# An antibody interface with an HMA domain, change by change

The target was a heavy-metal-associated (HMA) domain-containing protein from Acetobacteraceae, possibly just one domain of it. The site combined a helical surface with neighbouring loops and strands, and the binder was an antibody Fv.

Target sequence: MSETLVLPLTGLKCDGCVRSLTRALEASPAIETATVTLDPPQAHIIFTGPALSREDCALLIQKAGFGTV

Starting design: VH: EVQLVQSGAEVKKPGASVKVSCKASGYTFTEYAMHWVRQAPGQGLEWIGGISPLFDYAYYRRKFQGRVTMTADTSTSTVYMELSSLRSEDTAVYYCARADIDEVRPVKRLAYWGQGTLVTVSS VL: DVQVTQSPSSLSASVGDRVTITCRSSQSLYDPNLFFSLSWYLHKPGKAPQLLIYDTSIRASGVPDRFSGSGSGTDFTLTISSLQPEDFATYYCLQRVNRVWTFGQGTKVEIK

A model of the two together, with the target as the first chain:
């Protein structure tokens, strides 16, 4: 069973940002898929194995140039 | 145009280390994982591991764990693979490959490849 | 660990022949939350490998339509509908499960 996490996002304004964040997240070997949306502004992450903590995911999102709630 | 350019051929003695580079251009380096694959003479392709350049996070096939280190330098858009404690069976052509993902269906595949780097380990 | 077995290990065929290569995984690729990846590659001596098919059946850009892929579960097939002289190569399937990428052993296709 895959684990999931939903993180609300801040600073997400456009479809280019959605694409960029999605690709950056999915480059992580821990992440199977990331569905990033503008409305609502959030990332829905499916992991390849045990989930990363909410804090670790927030750090990845911050490295990509975005915030979390 | 996506390009992956690898460092030149290397000749090493058993017990030494080798560090192969893969310089990427034509795309946003931090948005894609980079993988390493090798082929020893007379053998098939063998996946070694992969790295997320933005997060500098790497994972390796278990048989290489402890002997391989992958790193990324985002300022030069370059990935490195270092293999230590070399043996004759490590003689192979080493390839870097970028993993691509579709936006609609996020299926990963190795779409772009470097030209390969021959590493020869001989006593 | 997942085992990936190709068959045949080699074959000889004439130009124009239909060629079928199979790839079998020791583990089913089903999970409703995961996207299992089965892809096919062509490799010629002195050249980098080339992606042919991904997601079981999707042809990569620039790949001729004589190449097709199919399969499900543990059994997958690459078909070359009309073999050409440039198709002499070794073909590999590649499976990704749980971050680990595993190549099949390869199938060498020789043109008579």
């Amino acid at each position: 069973m895959s684990e999931t996490l939903v993180l609300p996002l801040t600073g997400l304004k456009c479809d280019g940002c959605v694409r960029s964040l999605t690709r950056a997240l999915e480059a992580s070997p821990a992440i199977e898929t990331a569905t990033v949306t503008l409305d609502p502004p959030q990332a829905h992450i499916i992991f390849t194995g045990p989930a990363l903590s909410r804090e670790d995911c927030a750090l990845l999102i911050q490295k990509a140039g975005f915030g979390t709630v | 145009e996506v390009q992956l350019v690898q460092s030149g051929a290397e000749v090493k003695k058993p017990g030494a280390s080798v560090k192969v580079s893969c310089k990427a251009s034509g795309y946003t380096f931090t948005e894609y994982a980079m993988h390493w694959v090798r082929q020893a003479p007379g053998q098939g392709l063998e996946w070694i591991g992969g790295i997320s350049p933005l997060f500098d996070y790497a994972y390796y096939r278990r048989k290489f764990q402890g002997r391989v280190t992958m790193t990324a330098d985002t300022s030069t858009s370059t990935v490195y693979m270092e293999l230590s404690s070399l043996r004759s069976e490590d003689t192979a052509v080493y390839y870097c490959a970028r993993a691509d993902i579709d936006e609609v269906r996020p299926v990963k595949r190795l779409a772009y490849w470097g030209q390969g780097t021959l590493v020869t380990v001989s006593s | 660990d997942v085992q990936v077995t190709q068959s045949p290990s080699s074959l000889s065929a004439s130009v124009g022949d239909r060629v079928t290569i199979t790839c079998r995984s020791s583990q089913s690729l089903y999970d409703p939350n995961l996207f299992f990846s089965l892809s096919w590659y062509l490799h010629k001596p002195g050249k980098a490998p080339q992606l042919l098919i991904y997601d079981t059946s999707i042809r990569a850009s620039g790949v001729p339509d004589r190449f097709s892929g199919s399969g499900s579960g543990t059994d997958f097939t690459l078909t070359i509908s009309s073999l050409q002289p440039e198709d002499f190569a070794t073909y590999y399937c590649l499976q990704r499960v749980n971050r680990v990428w595993t190549f099949g052993q390869g199938t060498k296709v020789e043109i008579k």

Nothing was measured in a lab: every structure and every outcome here was a computed prediction. Residues are numbered sequentially along each chain, not by an antibody convention. Each design was built from, and compared with, the best one so far, called the reference.

## The heavy chain around the target's Ala27

The first change was heavy-chain Lys108Tyr, in CDR-H3. The lysine had hydrogen-bonded to the backbone of the target's Glu26 and Ile31. Predicted affinity was far lower, and the starting design remained the reference. The complex could not be modelled reliably, but a rigid aromatic ring probably could not replace a flexible amine that reached several backbone carbonyls.

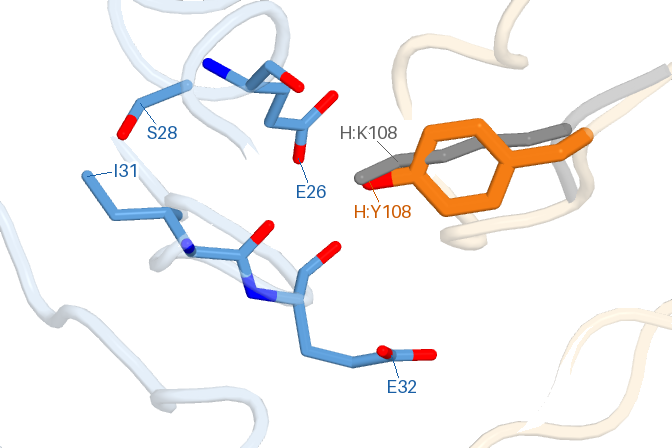
Heavy-chain Lys108Tyr laid onto the earlier pose, with the old side chain gray, the new one orange and target Glu26, Ser28, Ile31 and Glu32 blue. Here and below, any dashes link polar atoms that lie close in one sampled model; the text follows the consensus of the predictions, so the two can differ.

Heavy-chain Phe55Ile changed a CDR-H2 ring that lay against the target's Ala24, Ser28, Leu60 and Lys63. This design was predicted to bind more weakly and was dropped. Its placement was uncertain, though the smaller, branched isoleucine may have been unable to span that patch.

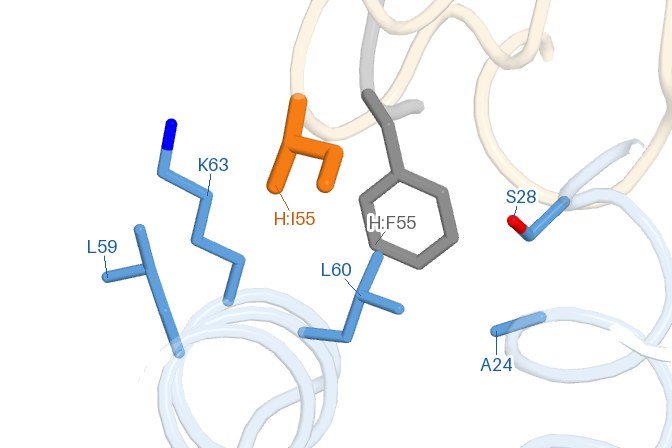
Heavy-chain Phe55Ile beside target Ala24, Ser28, Leu60 and Lys63.

Heavy-chain Ala33Leu enlarged a CDR-H1 residue that rested on the target's Ala27. The change was predicted to be severely damaging, so alanine stayed. No dependable arrangement emerged, and leucine plausibly needed more room than this close approach allowed.

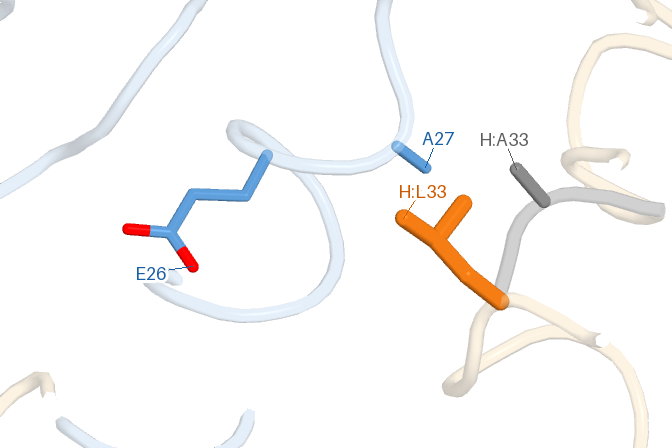
Heavy-chain Ala33Leu near target Glu26 and Ala27.

In heavy-chain Ser52Ala, the original CDR-H2 serine had only grazed the target's Ala27, Ser28 and Pro29. The design came out ahead in the prediction and became the reference. Alanine settled against target Ala27 and Ser28, perhaps fitting more easily without a hydroxyl in this background. Elsewhere, light-chain Arg99 reached target Ala30, and heavy-chain Glu103 stopped packing against target Arg19.

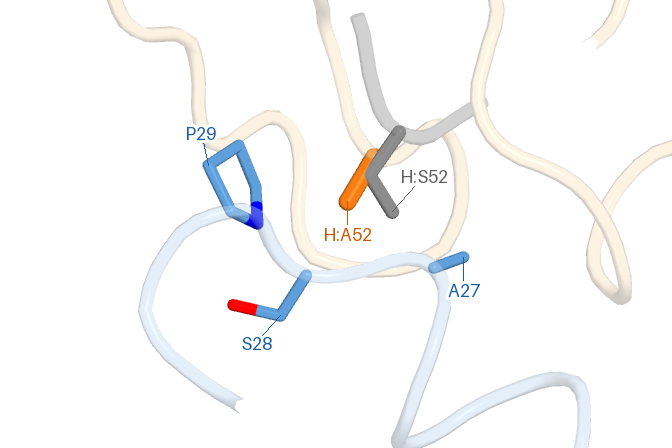
Heavy-chain Ser52Ala facing target Ala27, Ser28 and Pro29.

## Along the target's helices

Heavy-chain Leu54Lys put a charge where a CDR-H2 leucine had touched the target's Lys63 and Ala64. Predicted affinity was lower, and leucine was retained. The lysine contacted target Ala24 and Ala64, while heavy-chain Glu31 lost its hydrogen bond to target Ser20. A nonpolar side chain probably suited the methyl group and hydrocarbon stem of leucine's two partners better.

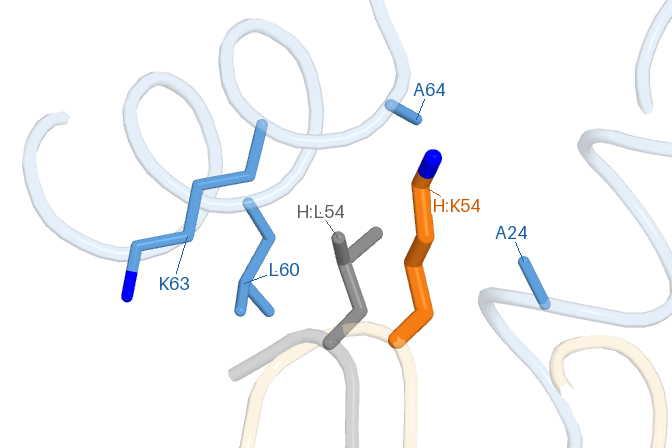
Heavy-chain Leu54Lys among target Ala24, Leu60, Lys63 and Ala64.

The next design combined heavy-chain Glu31Asp/light-chain Leu34Gly. The glutamate had hydrogen-bonded to target Ser20 and leaned on Ser20 and Arg23, while the leucine had touched target Glu32. The pair scored far below the reference in the prediction and was discarded. With no trustworthy model of the complex, shorter reach and a looser CDR-L1 were both possible causes, and neither change could be singled out.

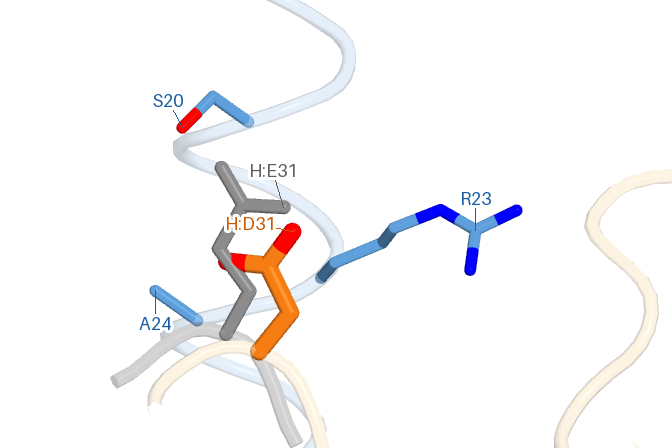
Heavy-chain Glu31Asp with target Ser20, Arg23 and Ala24.

Heavy-chain Tyr32Leu replaced a CDR-H1 tyrosine that, in this reference, hydrogen-bonded to the target's Arg23. The design came out behind in the prediction and was set aside. Leucine merely brushed target Arg23 and Ala27, and heavy-chain Ala33 lost contact with that same alanine. The ring may have both engaged the arginine and positioned its own loop.

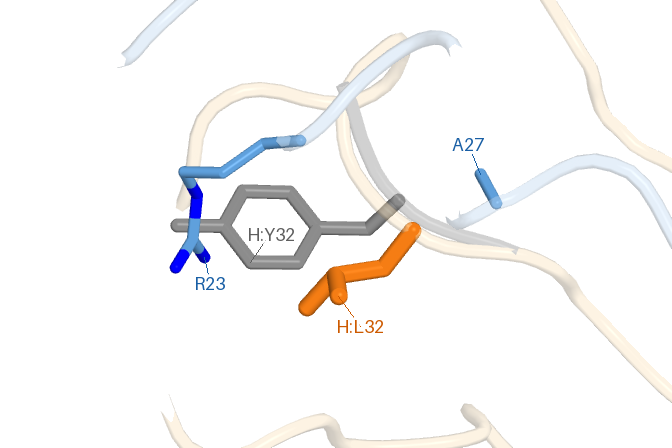
Heavy-chain Tyr32Leu beside target Arg23 and Ala27.

## From the target's Glu26 to the adjoining strands

Heavy-chain Pro106Lys altered a CDR-H3 proline that sat against the target's Thr33. The design was predicted to bind more tightly and took over as the reference. Lysine kept that contact and added a salt bridge to target Glu26, a likely source of the gain. Light-chain Asn33 and Phe35 also picked up target Met1 and Ser2, respectively. Some interactions lapsed, including the heavy-chain Tyr32 hydrogen bond and the contact between light-chain Leu34 and target Glu32.

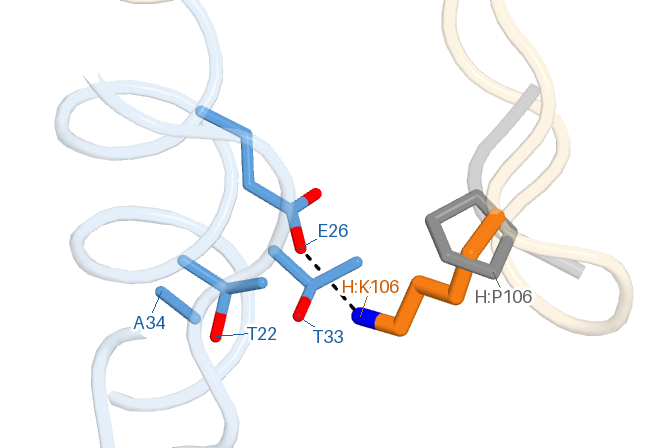
Heavy-chain Pro106Lys with target Thr22, Glu26, Thr33 and Ala34.

Heavy-chain Ala52Ser restored serine where alanine now touched only the target's Ala27. The change was predicted to be tolerated, with no clear difference, and the reference kept alanine. Serine again skimmed target Ala27, Ser28 and Pro29. Alanine's earlier advantage therefore seemed to depend on the rest of the interface.

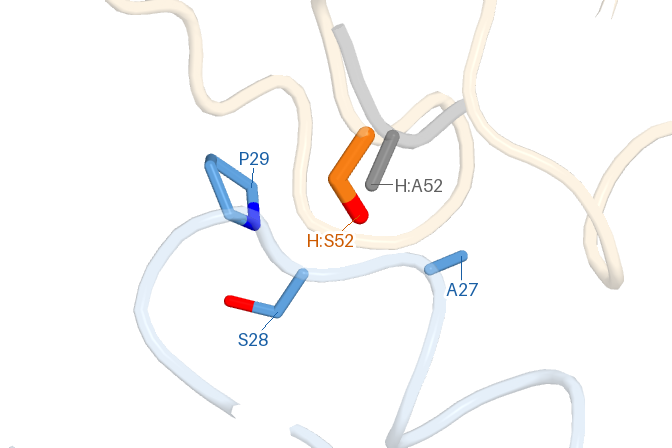
Heavy-chain Ala52Ser facing target Ala27, Ser28 and Pro29.

Light-chain Phe35Lys exchanged a CDR-L1 ring that covered the target's Ser2, Glu32, Ile46 and Thr48. Predicted affinity was lower, so phenylalanine stayed. The lysine made only a hydrogen bond from its backbone to target Glu32, and light-chain Asp31 formed new hydrogen bonds with target Ser2. These apparently did not make up for the ring's broad packing.

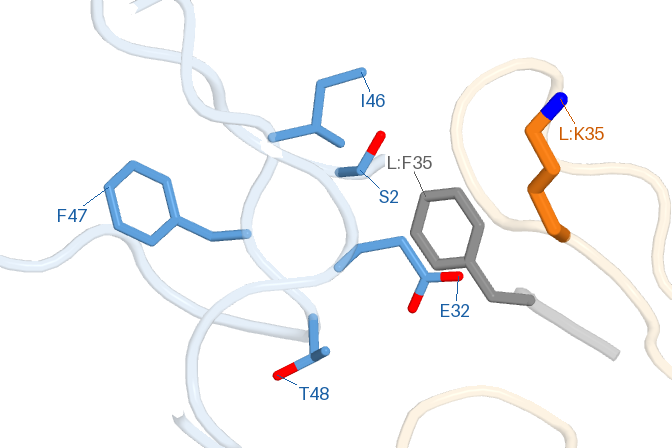
Light-chain Phe35Lys against target Ser2, Glu32, Ile46 and Thr48.

## The flanks and centre of the site

Heavy-chain Leu54Glu/light-chain Arg96Lys changed the leucine lying on target Lys63 and Ala64, together with a CDR-L3 arginine salt-bridged to target Glu32. This design was predicted to bind much more weakly and was not kept. Lysine preserved the salt bridge, but glutamate scarcely reached the leucine's partners, and heavy-chain Phe55 left target Ser28. That fitted a nonpolar preference at heavy-chain position 54, although the light-chain change could also have contributed.

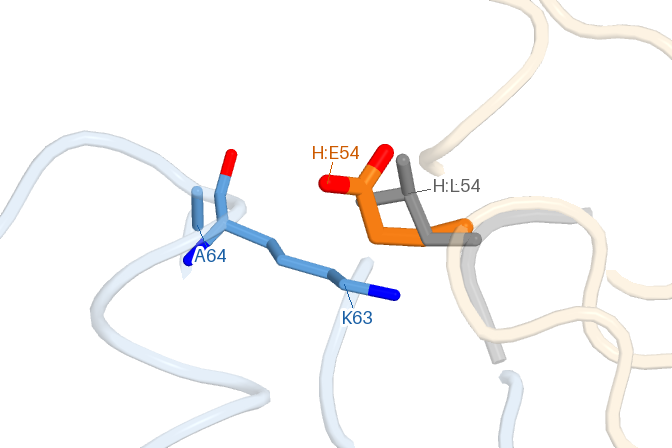
Heavy-chain Leu54Glu near target Lys63 and Ala64.

Heavy-chain Ala99Gln lengthened a CDR-H3 residue that had no consistent contact with the target. The change was predicted to be advantageous and was carried forward. Glutamine came just within reach of target Glu26 and Ala27, too faint a contact to explain the gain.

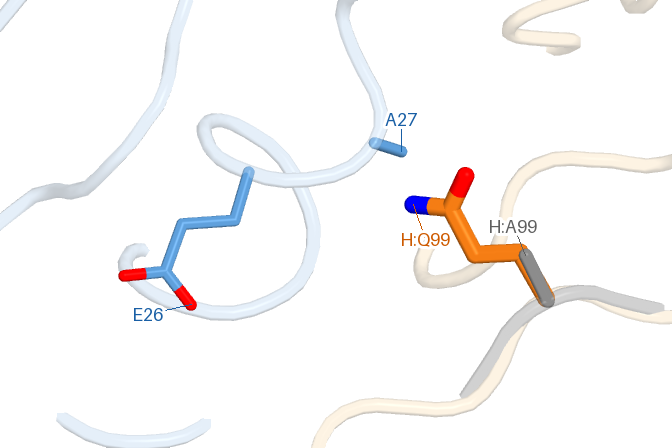
Heavy-chain Ala99Gln beside target Glu26 and Ala27.

Light-chain Ser37Thr added a methyl group to a CDR-L1 residue that likewise lacked a regular target partner. Predicted affinity was essentially unchanged, and the reference stood. Threonine also stayed clear of the target, which probably explained the indifference.

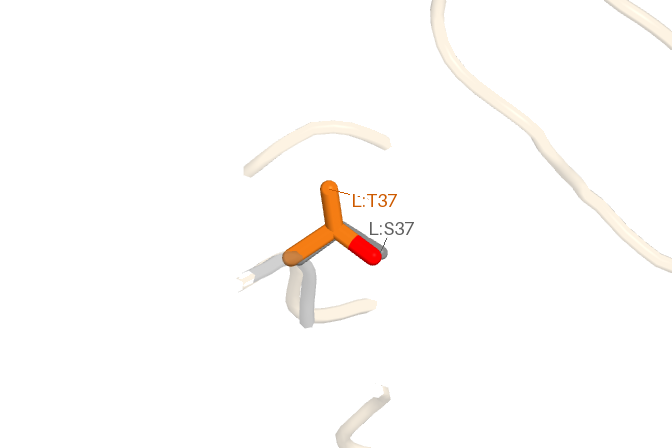
Light-chain Ser37Thr, with no target residue close enough to draw.

Heavy-chain Glu31Ser replaced a glutamate that by now had a salt bridge to target Arg23, alongside its packing and its hydrogen bond to target Ser20. The design scored below the reference in the prediction and was dropped. Serine still touched the arginine but made neither polar interaction, suggesting that length and negative charge mattered here.

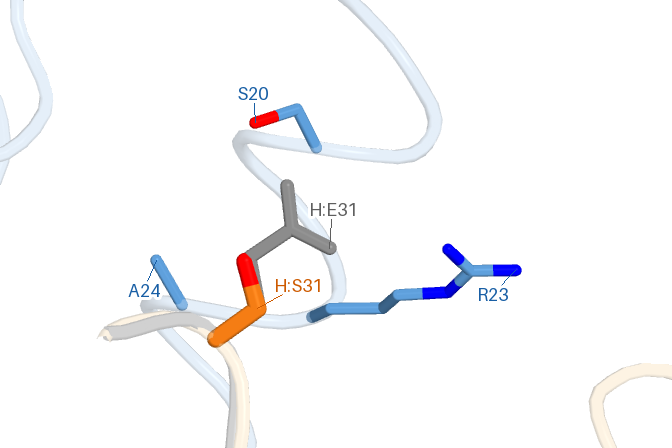
Heavy-chain Glu31Ser with target Ser20, Arg23 and Ala24.

## Around the target's helix end and Pro29 loop

Heavy-chain Ala33Gly removed the methyl group that met the target's Ala27. It came out about level in the prediction, and alanine was retained. Glycine hardly touched that residue, but heavy-chain Ala52, Tyr57 and Gln99 gained contacts nearby, possibly compensating.

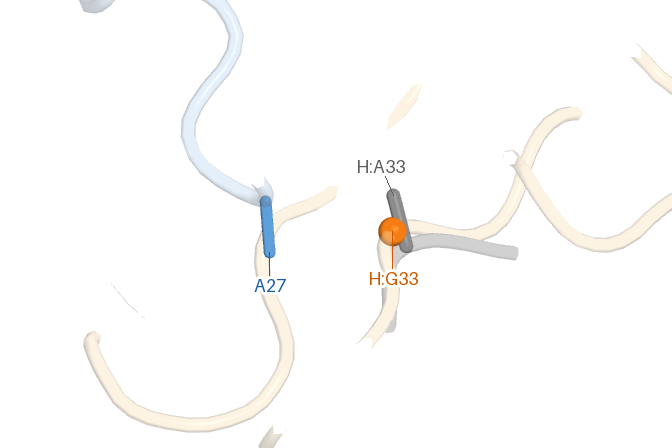
Heavy-chain Ala33Gly opposite target Ala27.

Heavy-chain Ala33Leu was then tried on the current reference, where alanine still rested on target Ala27. Predicted affinity was far lower, and the change was rejected. Once more, the antibody could not be placed with confidence. Together with the glycine result, this suggested that smallness mattered more than the methyl contact itself.

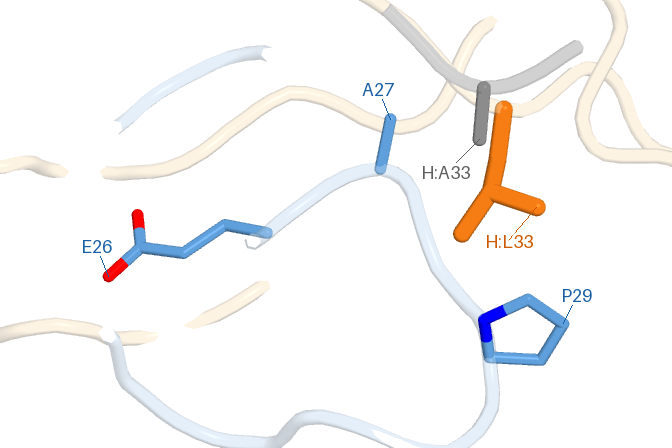
Heavy-chain Ala33Leu near target Glu26, Ala27 and Pro29.

Heavy-chain Ile101Val/light-chain Arg99Ala shortened an isoleucine touching target Glu26 and an arginine touching target Pro29. Predicted affinity was higher, making this the reference. Valine barely reached its partner, whereas alanine still met the proline. Heavy-chain Gln99 and Lys108 gained hydrogen bonds to the target's Glu26 backbone, heavy-chain Tyr32 settled against target Arg23, and light-chain Asn98 let go of target Thr48. Less bulk may have let the loops reseat, but neither change was tested alone.

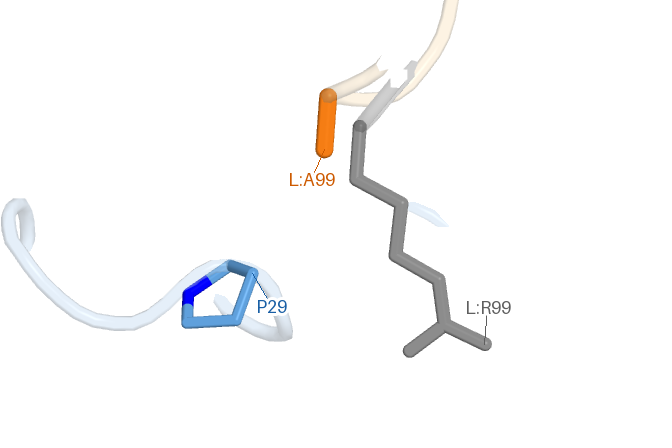
Light-chain Arg99Ala beside target Pro29.

Heavy-chain Lys108Leu put a nonpolar side chain where lysine hydrogen-bonded to the backbone of target Glu26, Ile31 and Glu32. The design came out far behind in the prediction, so lysine stayed. Leucine made no lasting target contact, and light-chain Phe35 slipped off target Ser2 and Thr48. As with tyrosine, loss of the amine was the likely cause.

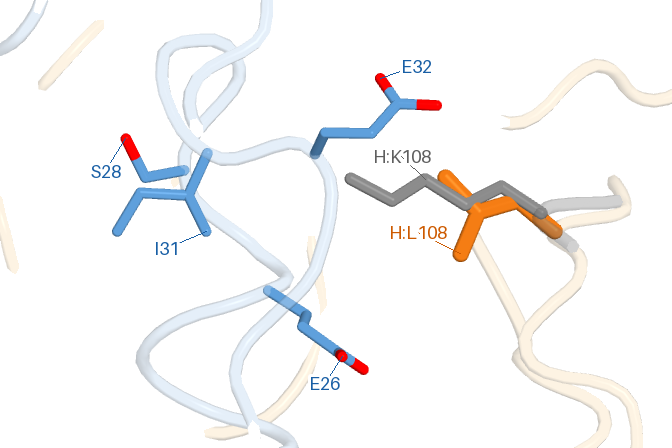
Heavy-chain Lys108Leu with target Glu26, Ser28, Ile31 and Glu32.

## The whole interface

The best design carried heavy-chain Ser52Ala/Ala99Gln/Ile101Val/Pro106Lys and light-chain Arg99Ala. Its predicted affinity was far higher than that of the start, and its interface was modelled with confidence.

Final design: VH: EVQLVQSGAEVKKPGASVKVSCKASGYTFTEYAMHWVRQAPGQGLEWIGGIAPLFDYAYYRRKFQGRVTMTADTSTSTVYMELSSLRSEDTAVYYCARQDVDEVRKVKRLAYWGQGTLVTVSS VL: DVQVTQSPSSLSASVGDRVTITCRSSQSLYDPNLFFSLSWYLHKPGKAPQLLIYDTSIRASGVPDRFSGSGSGTDFTLTISSLQPEDFATYYCLQRVNAVWTFGQGTKVEIK

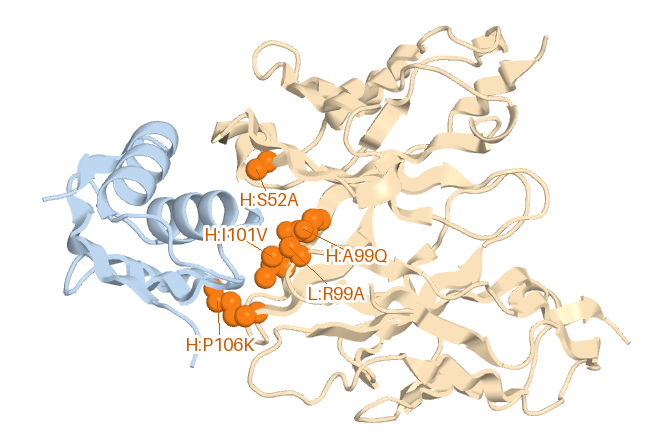
The final complex, with the target pale blue, the binder pale orange and side chains that differ from the start as orange spheres.

The predictions favored long polar side chains matched to particular target groups. Heavy-chain Lys108 donated hydrogen bonds to the backbone of target Glu26, Ile31 and Glu32, heavy-chain Lys106 paired with target Glu26, and heavy-chain Glu31 engaged target Ser20 and Arg23. Glutamine was preferred to alanine at heavy-chain position 99, where it eventually bonded to the target's backbone. Light-chain Arg96 paired with target Glu32, though its contribution was never isolated.

They also favored broad packing: heavy-chain Leu54 and Phe55 on the target's helices, heavy-chain Tyr32 against target Arg23, and light-chain Phe35 over the target's strands. Near the target's Ala27, heavy-chain position 33 called for alanine or glycine, and position 52 accepted alanine or serine. Smaller residues at heavy-chain 101 and light-chain 99 were supported only as a pair.

By these predictions, the changes to avoid were adding bulk at heavy-chain 33, putting charge at heavy-chain 54, shortening heavy-chain Glu31, giving up any of those three aromatic rings, and taking the amine away from heavy-chain 108.